Q: The target is a YCII-related domain-containing protein from Agromyces albus, possibly just one domain of it: MTKTWLYRLRLNRIELLTEGPTPDEATALEGHWNHLVRLREEGRVIFVGRSDETDPERLFGDVVFTAPDEASARAVMESDPAVFAGVQSATLYPMKVFMVDAAALPPEEE

The starting design is a 63-residue minibinder: MIIELESAEELERAKEIARELKPDEEFKRPDGAVGFLFAEENIFVVAEKDEEGKYHVKIVRLN

A model of the two together, with the target as the first chain:
Amino acid sequence: MTKTWLYRLRLNRIELLTEGPTPDEATALEGHWNHLVRLREEGRVIFVGRSDETDPERLFGDVVFTAPDEASARAVMESDPAVFAGVQSATLYPMKVFMVDAAALPPEEE
Amino acid sequence: MIIELESAEELERAKEIARELKPDEEFKRPDGAVGFLFAEENIFVVAEKDEEGKYHVKIVRLN
Repeated sequence: MTKTWLYRLRLNRIELLTEGPTPDEATALEGHWNHLVRLREEGRVIFVGRSDETDPERLFGDVVFTAPDEASARAVMESDPAVFAGVQSATLYPMKVFMVDAAALPPEEE
Repeated sequence: MIIELESAEELERAKEIARELKPDEEFKRPDGAVGFLFAEENIFVVAEKDEEGKYHVKIVRLN
């Protein structure tokens, strides 16, 4: 029976925001996006988001996803290329999801 | 799965073998470790020298 987990991401190097990523950081961030897309294509993503902040102490990303146990969840978090390459640090939490309502999302702006 | 290696030379050879298998992506860690993604197999392969100084290849299933 699968369970729900959160890994929360924080950027390790603030200059990434002000000066842009290094080539290695850019590669890892592209891999990070691909990692999340694969997880979603497997039907394992409940929510992916990032705080809309410019202050590094307030900027974080959250990945809420499914895995059968802690070891499996940790493997997903640690194999995220942004985490593996050290661009972001991440913390894993077991999570109970009480409510999800995609219909509440605001319409996209054009 | 972890495969213990005996030397830095074996670690470098393991990286070469992984590259010959044509991974979809390769990522570097600042300490010299390398991660290889094999997307169809849904595995991530890490070649590293760990904090205890031991060399290994770690095969992680992402499922």

Where do they meet?

A: The binder lays its β-strands against a mostly helical surface. There the target offers a largely nonpolar patch around Pro81 and Phe84, along with the charged Asp24, Arg38, Glu42 and Glu78. All structures and outcomes here are computed, and none is confirmed by experiment. Each variant is compared with the parent sequence, meaning the best design so far.

Q: Is the binder's F44D variant an improvement over the parent sequence?

A: No, it's predicted to be a large step backward. The binder's Phe44, on strand 4, rests against the target's Ser79 and Phe84, and with aspartate no reliable bound arrangement emerges. Replacing a ring with a charge probably costs both packing and favorable hydration.

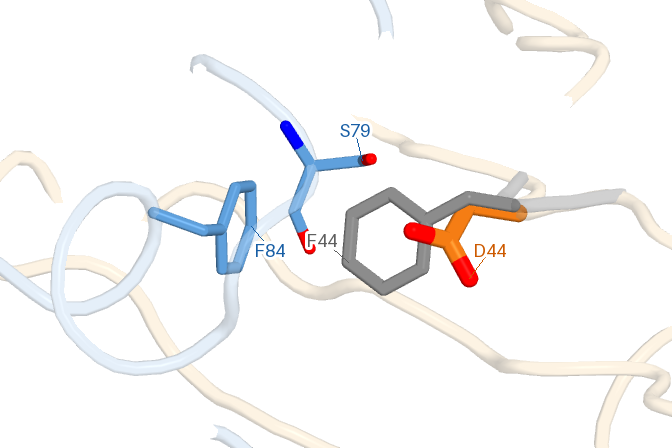
F44D is overlaid on the parent's pose near target Ser79 and Phe84, with the old side chain gray, the new one orange and target residues blue. Throughout, dashed lines are the polar contacts of just the one model drawn; the text goes by what most predictions agree on, which may be fewer bonds.

Q: Does A33Q weaken the interaction?

A: Yes, the predicted interaction is far weaker. The binder's Ala33, on strand 3, only grazes target Phe84, and the glutamine variant cannot be placed with confidence. A longer, polar side chain may fit poorly beside that ring.

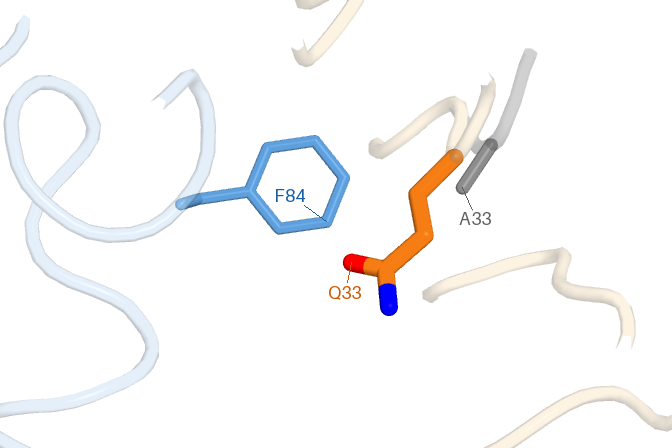
A33Q is superimposed on the parent's pose beside target Phe84.

Q: Would you estimate that G35A improves, impairs or maintains binding?

A: It likely impairs it severely, according to the prediction. The binder's Gly35, also on strand 3, just brushes target Phe84. One added methyl group leaves the docking uncertain, which suggests that glycine makes room for the target's ring.

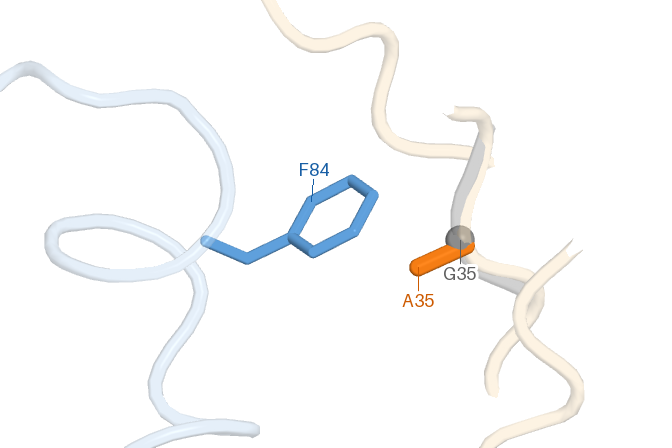
G35A is laid onto the parent's pose next to target Phe84.

Q: Will R29E let the binder engage the target more strongly?

A: No, it's expected to engage much less strongly. The binder's Arg29, on strand 2, lies against target Phe84, whereas glutamate yields no dependable complex. Arginine's flat, positive end suits an aromatic face, and a shorter, negative side chain probably cannot stand in for it.

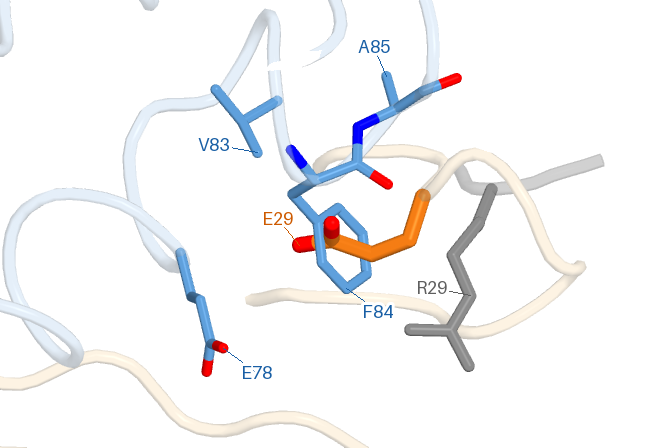
R29E is shown on the parent's pose with target Glu78, Val83, Phe84 and Ala85.

Q: My colleague thinks F44Y binds more poorly than the parent sequence. Is that true?

A: Yes, far more poorly in the prediction. Tyrosine keeps the ring that meets target Ser79 and Phe84, yet the binder no longer finds a clear placement. The extra hydroxyl may lack space or a hydrogen-bond partner.

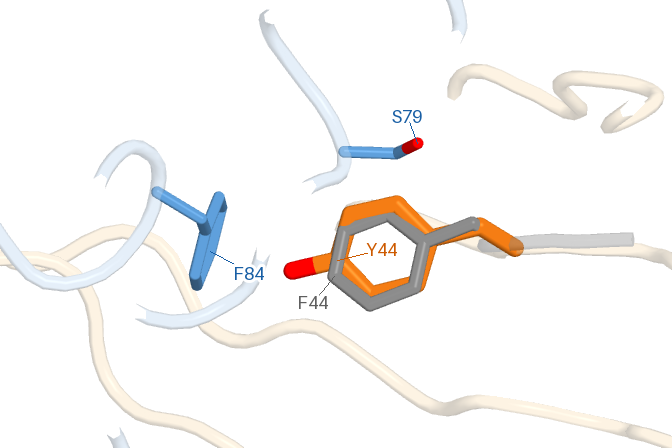
F44Y is overlaid on the parent's pose by target Ser79 and Phe84.

Q: Does combining F27V and F44W favor or disfavor binding?

A: It strongly disfavors modelled binding. The binder's Phe27, on strand 2, spans target Thr27, Ala28, Gly31, Pro81 and Phe84, while its Phe44 meets Ser79 and Phe84. The variant has no convincing bound structure. Valine may reach too little and tryptophan may crowd the site, but their effects can't be separated here.

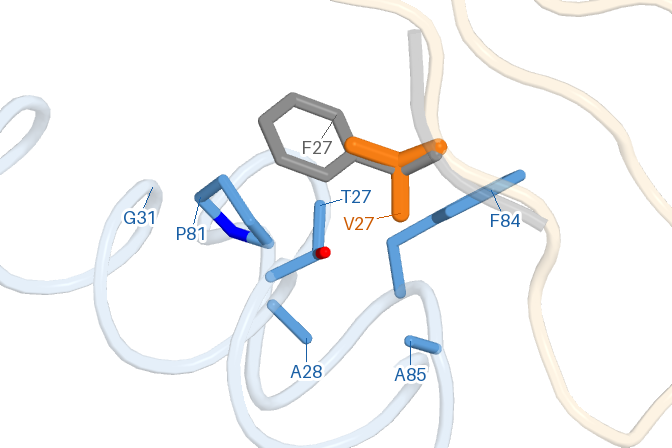
F27V is superimposed on the parent's pose among target Thr27, Ala28, Gly31, Pro81, Phe84 and Ala85.

Q: Does F44L improve on the parent sequence?

A: No, the computed result is a major setback. Leucine is still hydrophobic, but the binder's position becomes uncertain. The spot beside target Ser79 and Phe84 seems to need phenylalanine's flat shape as well as its oiliness.

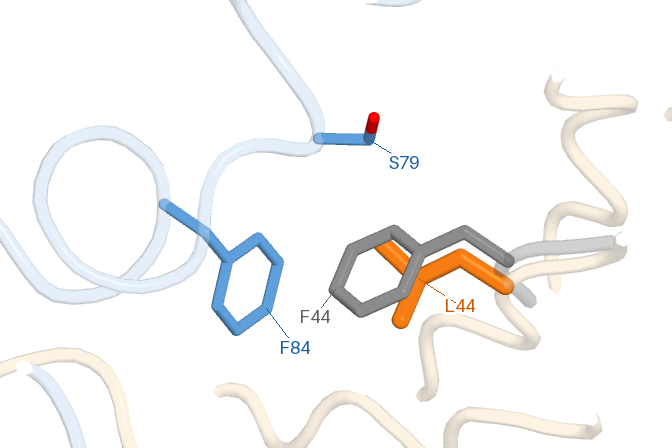
F44L is shown with target Ser79 and Phe84.

Q: Does K28H loosen the interaction?

A: No, the predicted interaction is essentially unaffected. The binder's Lys28, on strand 2, forms a salt bridge with target Asp24, while histidine only skims Asp24, Phe84 and Ala85. That bridge may be worth little, or the light new contacts may compensate. The parent sequence keeps Lys28.

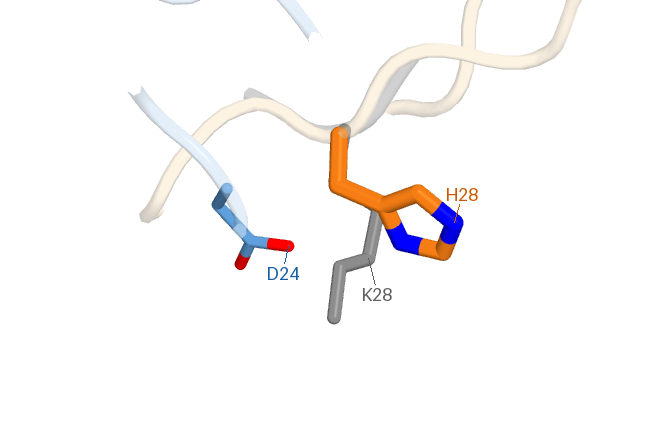
K28H is shown beside target Asp24.

Q: What's your estimate for R61V: better, worse or unchanged?

A: Predicted binding is about the same. The binder's Arg61, on strand 5, has only a glancing contact with target Ala75, and so does valine. Neither appears to contribute much, and Arg61 stays.

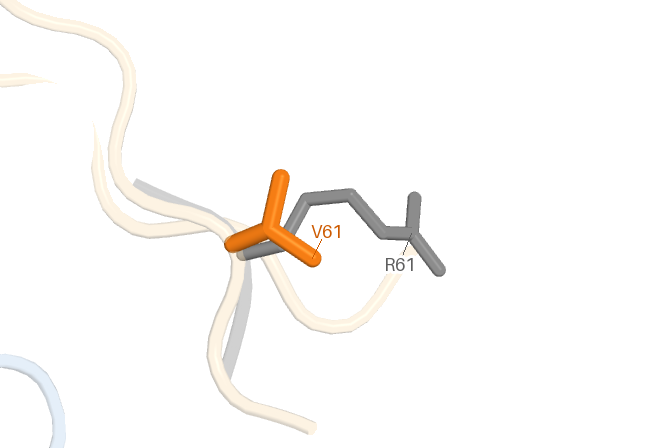
R61V is shown with no target residue near enough to draw.

Q: Will A33L with G35I give a stronger hold on the target?

A: No, a much weaker one is expected. The binder's small Ala33 and Gly35 both sit just within reach of target Phe84, and enlarging them leaves no trustworthy docking. Crowding is a plausible cause, in line with the earlier single changes at these positions.

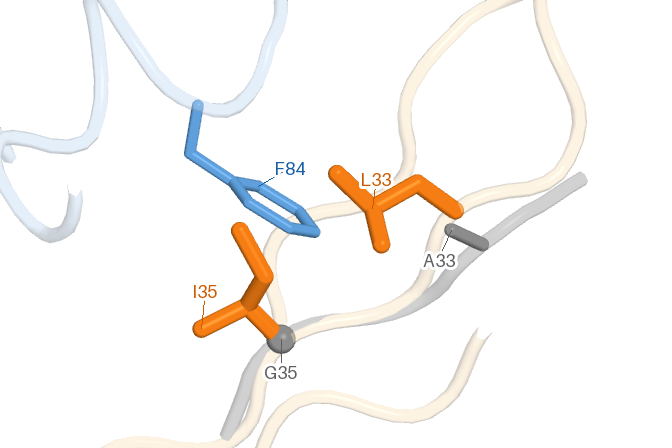
G35I and A33L are laid onto the parent's pose near target Phe84.

Q: My colleague expects F44V with R61K to bind more poorly. Do you agree?

A: Yes, the predicted loss is large. The binder's Phe44 leans on target Ser79 and Phe84, and its Arg61 hardly reaches Ala75, while the variant has no well-defined placement. Position 44 is the likelier cause, since it is sensitive on its own and position 61 tolerates valine, though neither of these changes is isolated.

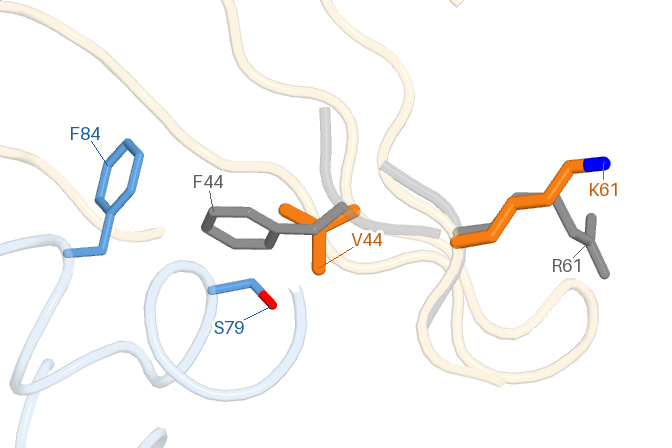
F44V and R61K are shown with target Ser79 and Phe84.

Q: How about K58R with L62K: favorable or unfavorable?

A: The pair favors predicted binding, and both changes enter the parent sequence. On the binder's strand 5, Lys58 has no consistent partner, whereas Arg58 forms a salt bridge with target Glu78. In a binder loop, Lys62 keeps leucine's backbone hydrogen bond to target Arg44, adds a hydrogen bond to His35 and settles against Ser79. It also comes close to the target's positive Arg38, but the gains apparently outweigh that repulsion. Neither change can take the credit alone.

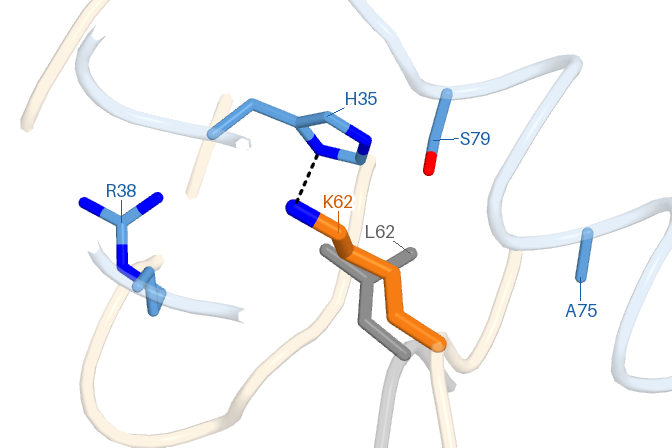
L62K is shown among target His35, Arg38, Ala75 and Ser79.

Q: Is G35L an improvement over this new parent sequence?

A: No, it's modelled as far worse. Where the binder's glycine lightly meets target Phe84, leucine leaves the complex unresolved. Alanine also fares badly here, so there may be no room for any side chain.

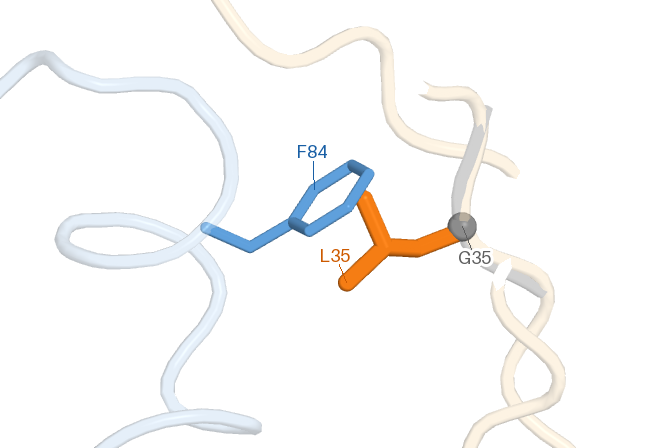
G35L is overlaid on the parent's pose beside target Phe84.

Q: Does L37Y weaken the interaction?

A: No, the predicted interaction tightens, and Tyr37 is carried forward. In the current parent sequence, Leu37 on strand 3 only grazes target Arg38. Tyrosine lies against that arginine and hydrogen-bonds to it, and the binder's Arg29 gains contact with target Ala85. A ring with a polar tip probably suits arginine's charged group better than leucine does.

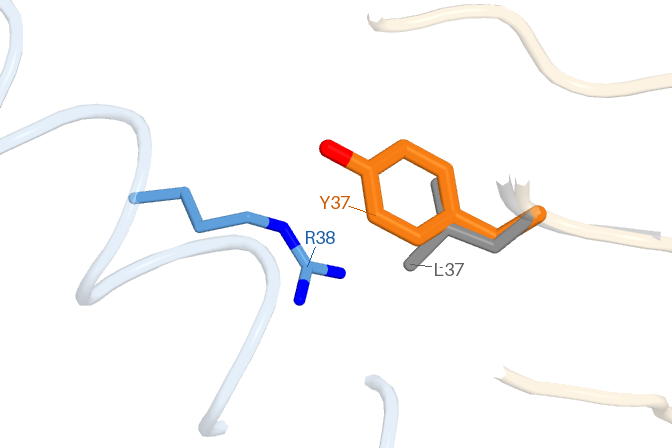
L37Y is shown next to target Arg38.

Q: Is F44K likely to improve, impair or maintain binding?

A: It's predicted to impair it greatly. With lysine replacing the binder's ring against target Ser79 and Phe84, no credible bound arrangement appears. Both charges fare badly here, as do the neutral replacements, which points to a need for phenylalanine's particular fit.

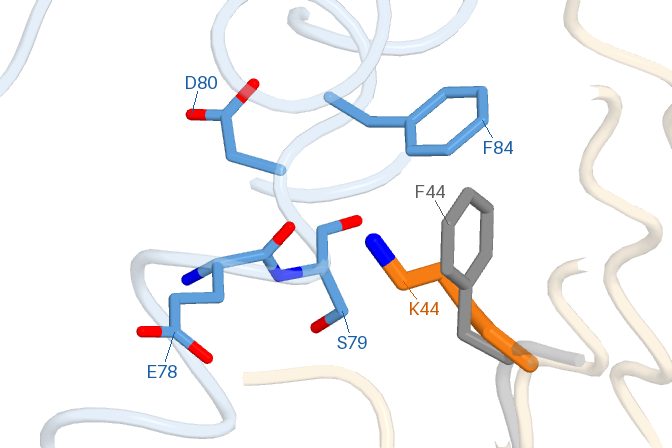
F44K is superimposed on the parent's pose with target Glu78, Ser79, Asp80 and Phe84.

Q: Will V60I let the binder engage more strongly?

A: Yes, more strongly in the prediction, so Ile60 joins the parent sequence. Both side chains rest on target Ala75 from the binder's strand 5. Elsewhere, binder Ala33 now sits snugly against target Phe84. The extra carbon may subtly adjust how the sheet is seated, but the local contacts don't explain the gain.

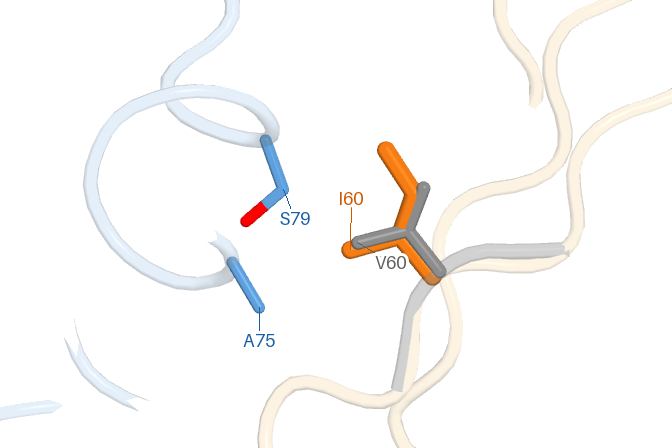
V60I is shown with target Ala75 and Ser79.

Q: My colleague suspects that N42K with R58F binds more poorly. What's your opinion?

A: The prediction agrees, by a wide margin. The binder's Asn42, on strand 4, hydrogen-bonds to target Glu42, which lysine scarcely contacts despite its opposite charge. Phe58 gives up the salt bridge to target Glu78 and finds no lasting partner. Binder Ile60 gains contact with target Ser79, but binder Ala33 loses its packing against Phe84. The lost polar links probably matter, though their shares are unknown.

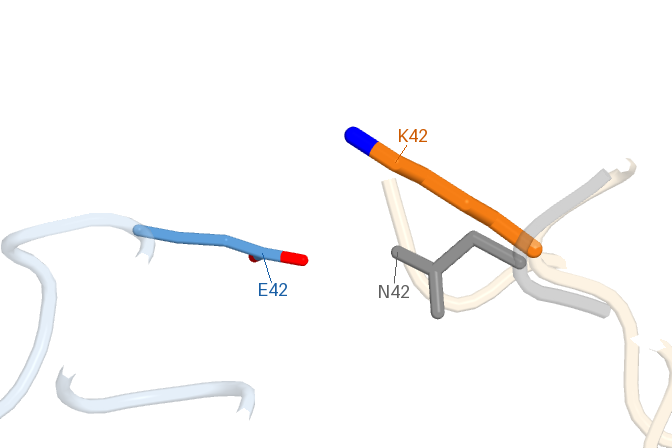
N42K is shown beside target Glu42.

Q: Does F27L favor or disfavor binding?

A: It heavily disfavors computed binding. The binder's Leu27 still reaches target Thr27, Ala28, Pro81 and Phe84 but loses Gly31, and binder Ala33 again loses its close fit with target Phe84. A broad ring probably covers the shallow surface over a helical glycine better than a branched side chain can.

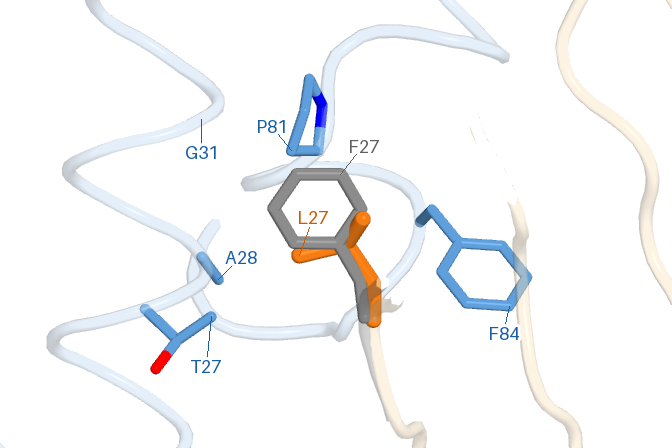
F27L is shown among target Thr27, Ala28, Gly31, Pro81 and Phe84.

Q: Which design comes out best overall?

A: The one carrying L37Y, K58R, V60I and L62K, which has a confidently modelled interface and is predicted to bind far better than the start: MIIELESAEELERAKEIARELKPDEEFKRPDGAVGFYFAEENIFVVAEKDEEGKYHVRIIRKN

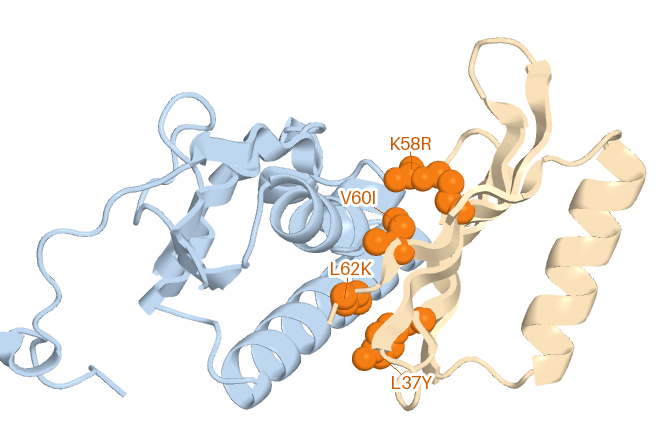
The final complex has the target in pale blue and the binder in pale orange, with side chains that differ from the start as orange spheres.

Q: So what does this target want from a binder?

A: The predictions favor a close fit around target Phe84. On the binder, that means phenylalanine at 27 and 44, arginine at 29, and small residues nearby, alanine at 33 and glycine at 35. Binder Val46 also meets that ring, though it is never varied.

Around this core, they favor binder Tyr37 against target Arg38, where the packing persists in the final design although the hydrogen bond does not, and Ile60 against target Ala75. They also favor binder Arg58 and Lys62 together, reaching target Glu78 and His35 respectively. The binder's Glu25 pairs with target Asn34 and Arg38, and its Asn42 with Glu42, though neither contribution is isolated.

Binder positions 28 and 61 each tolerate the one replacement made alone. The predictions argue against replacing either phenylalanine, even with another hydrophobic residue, adding bulk at 33 or 35, reversing the charge at 29, or giving up the polar links at 42 and 58 together.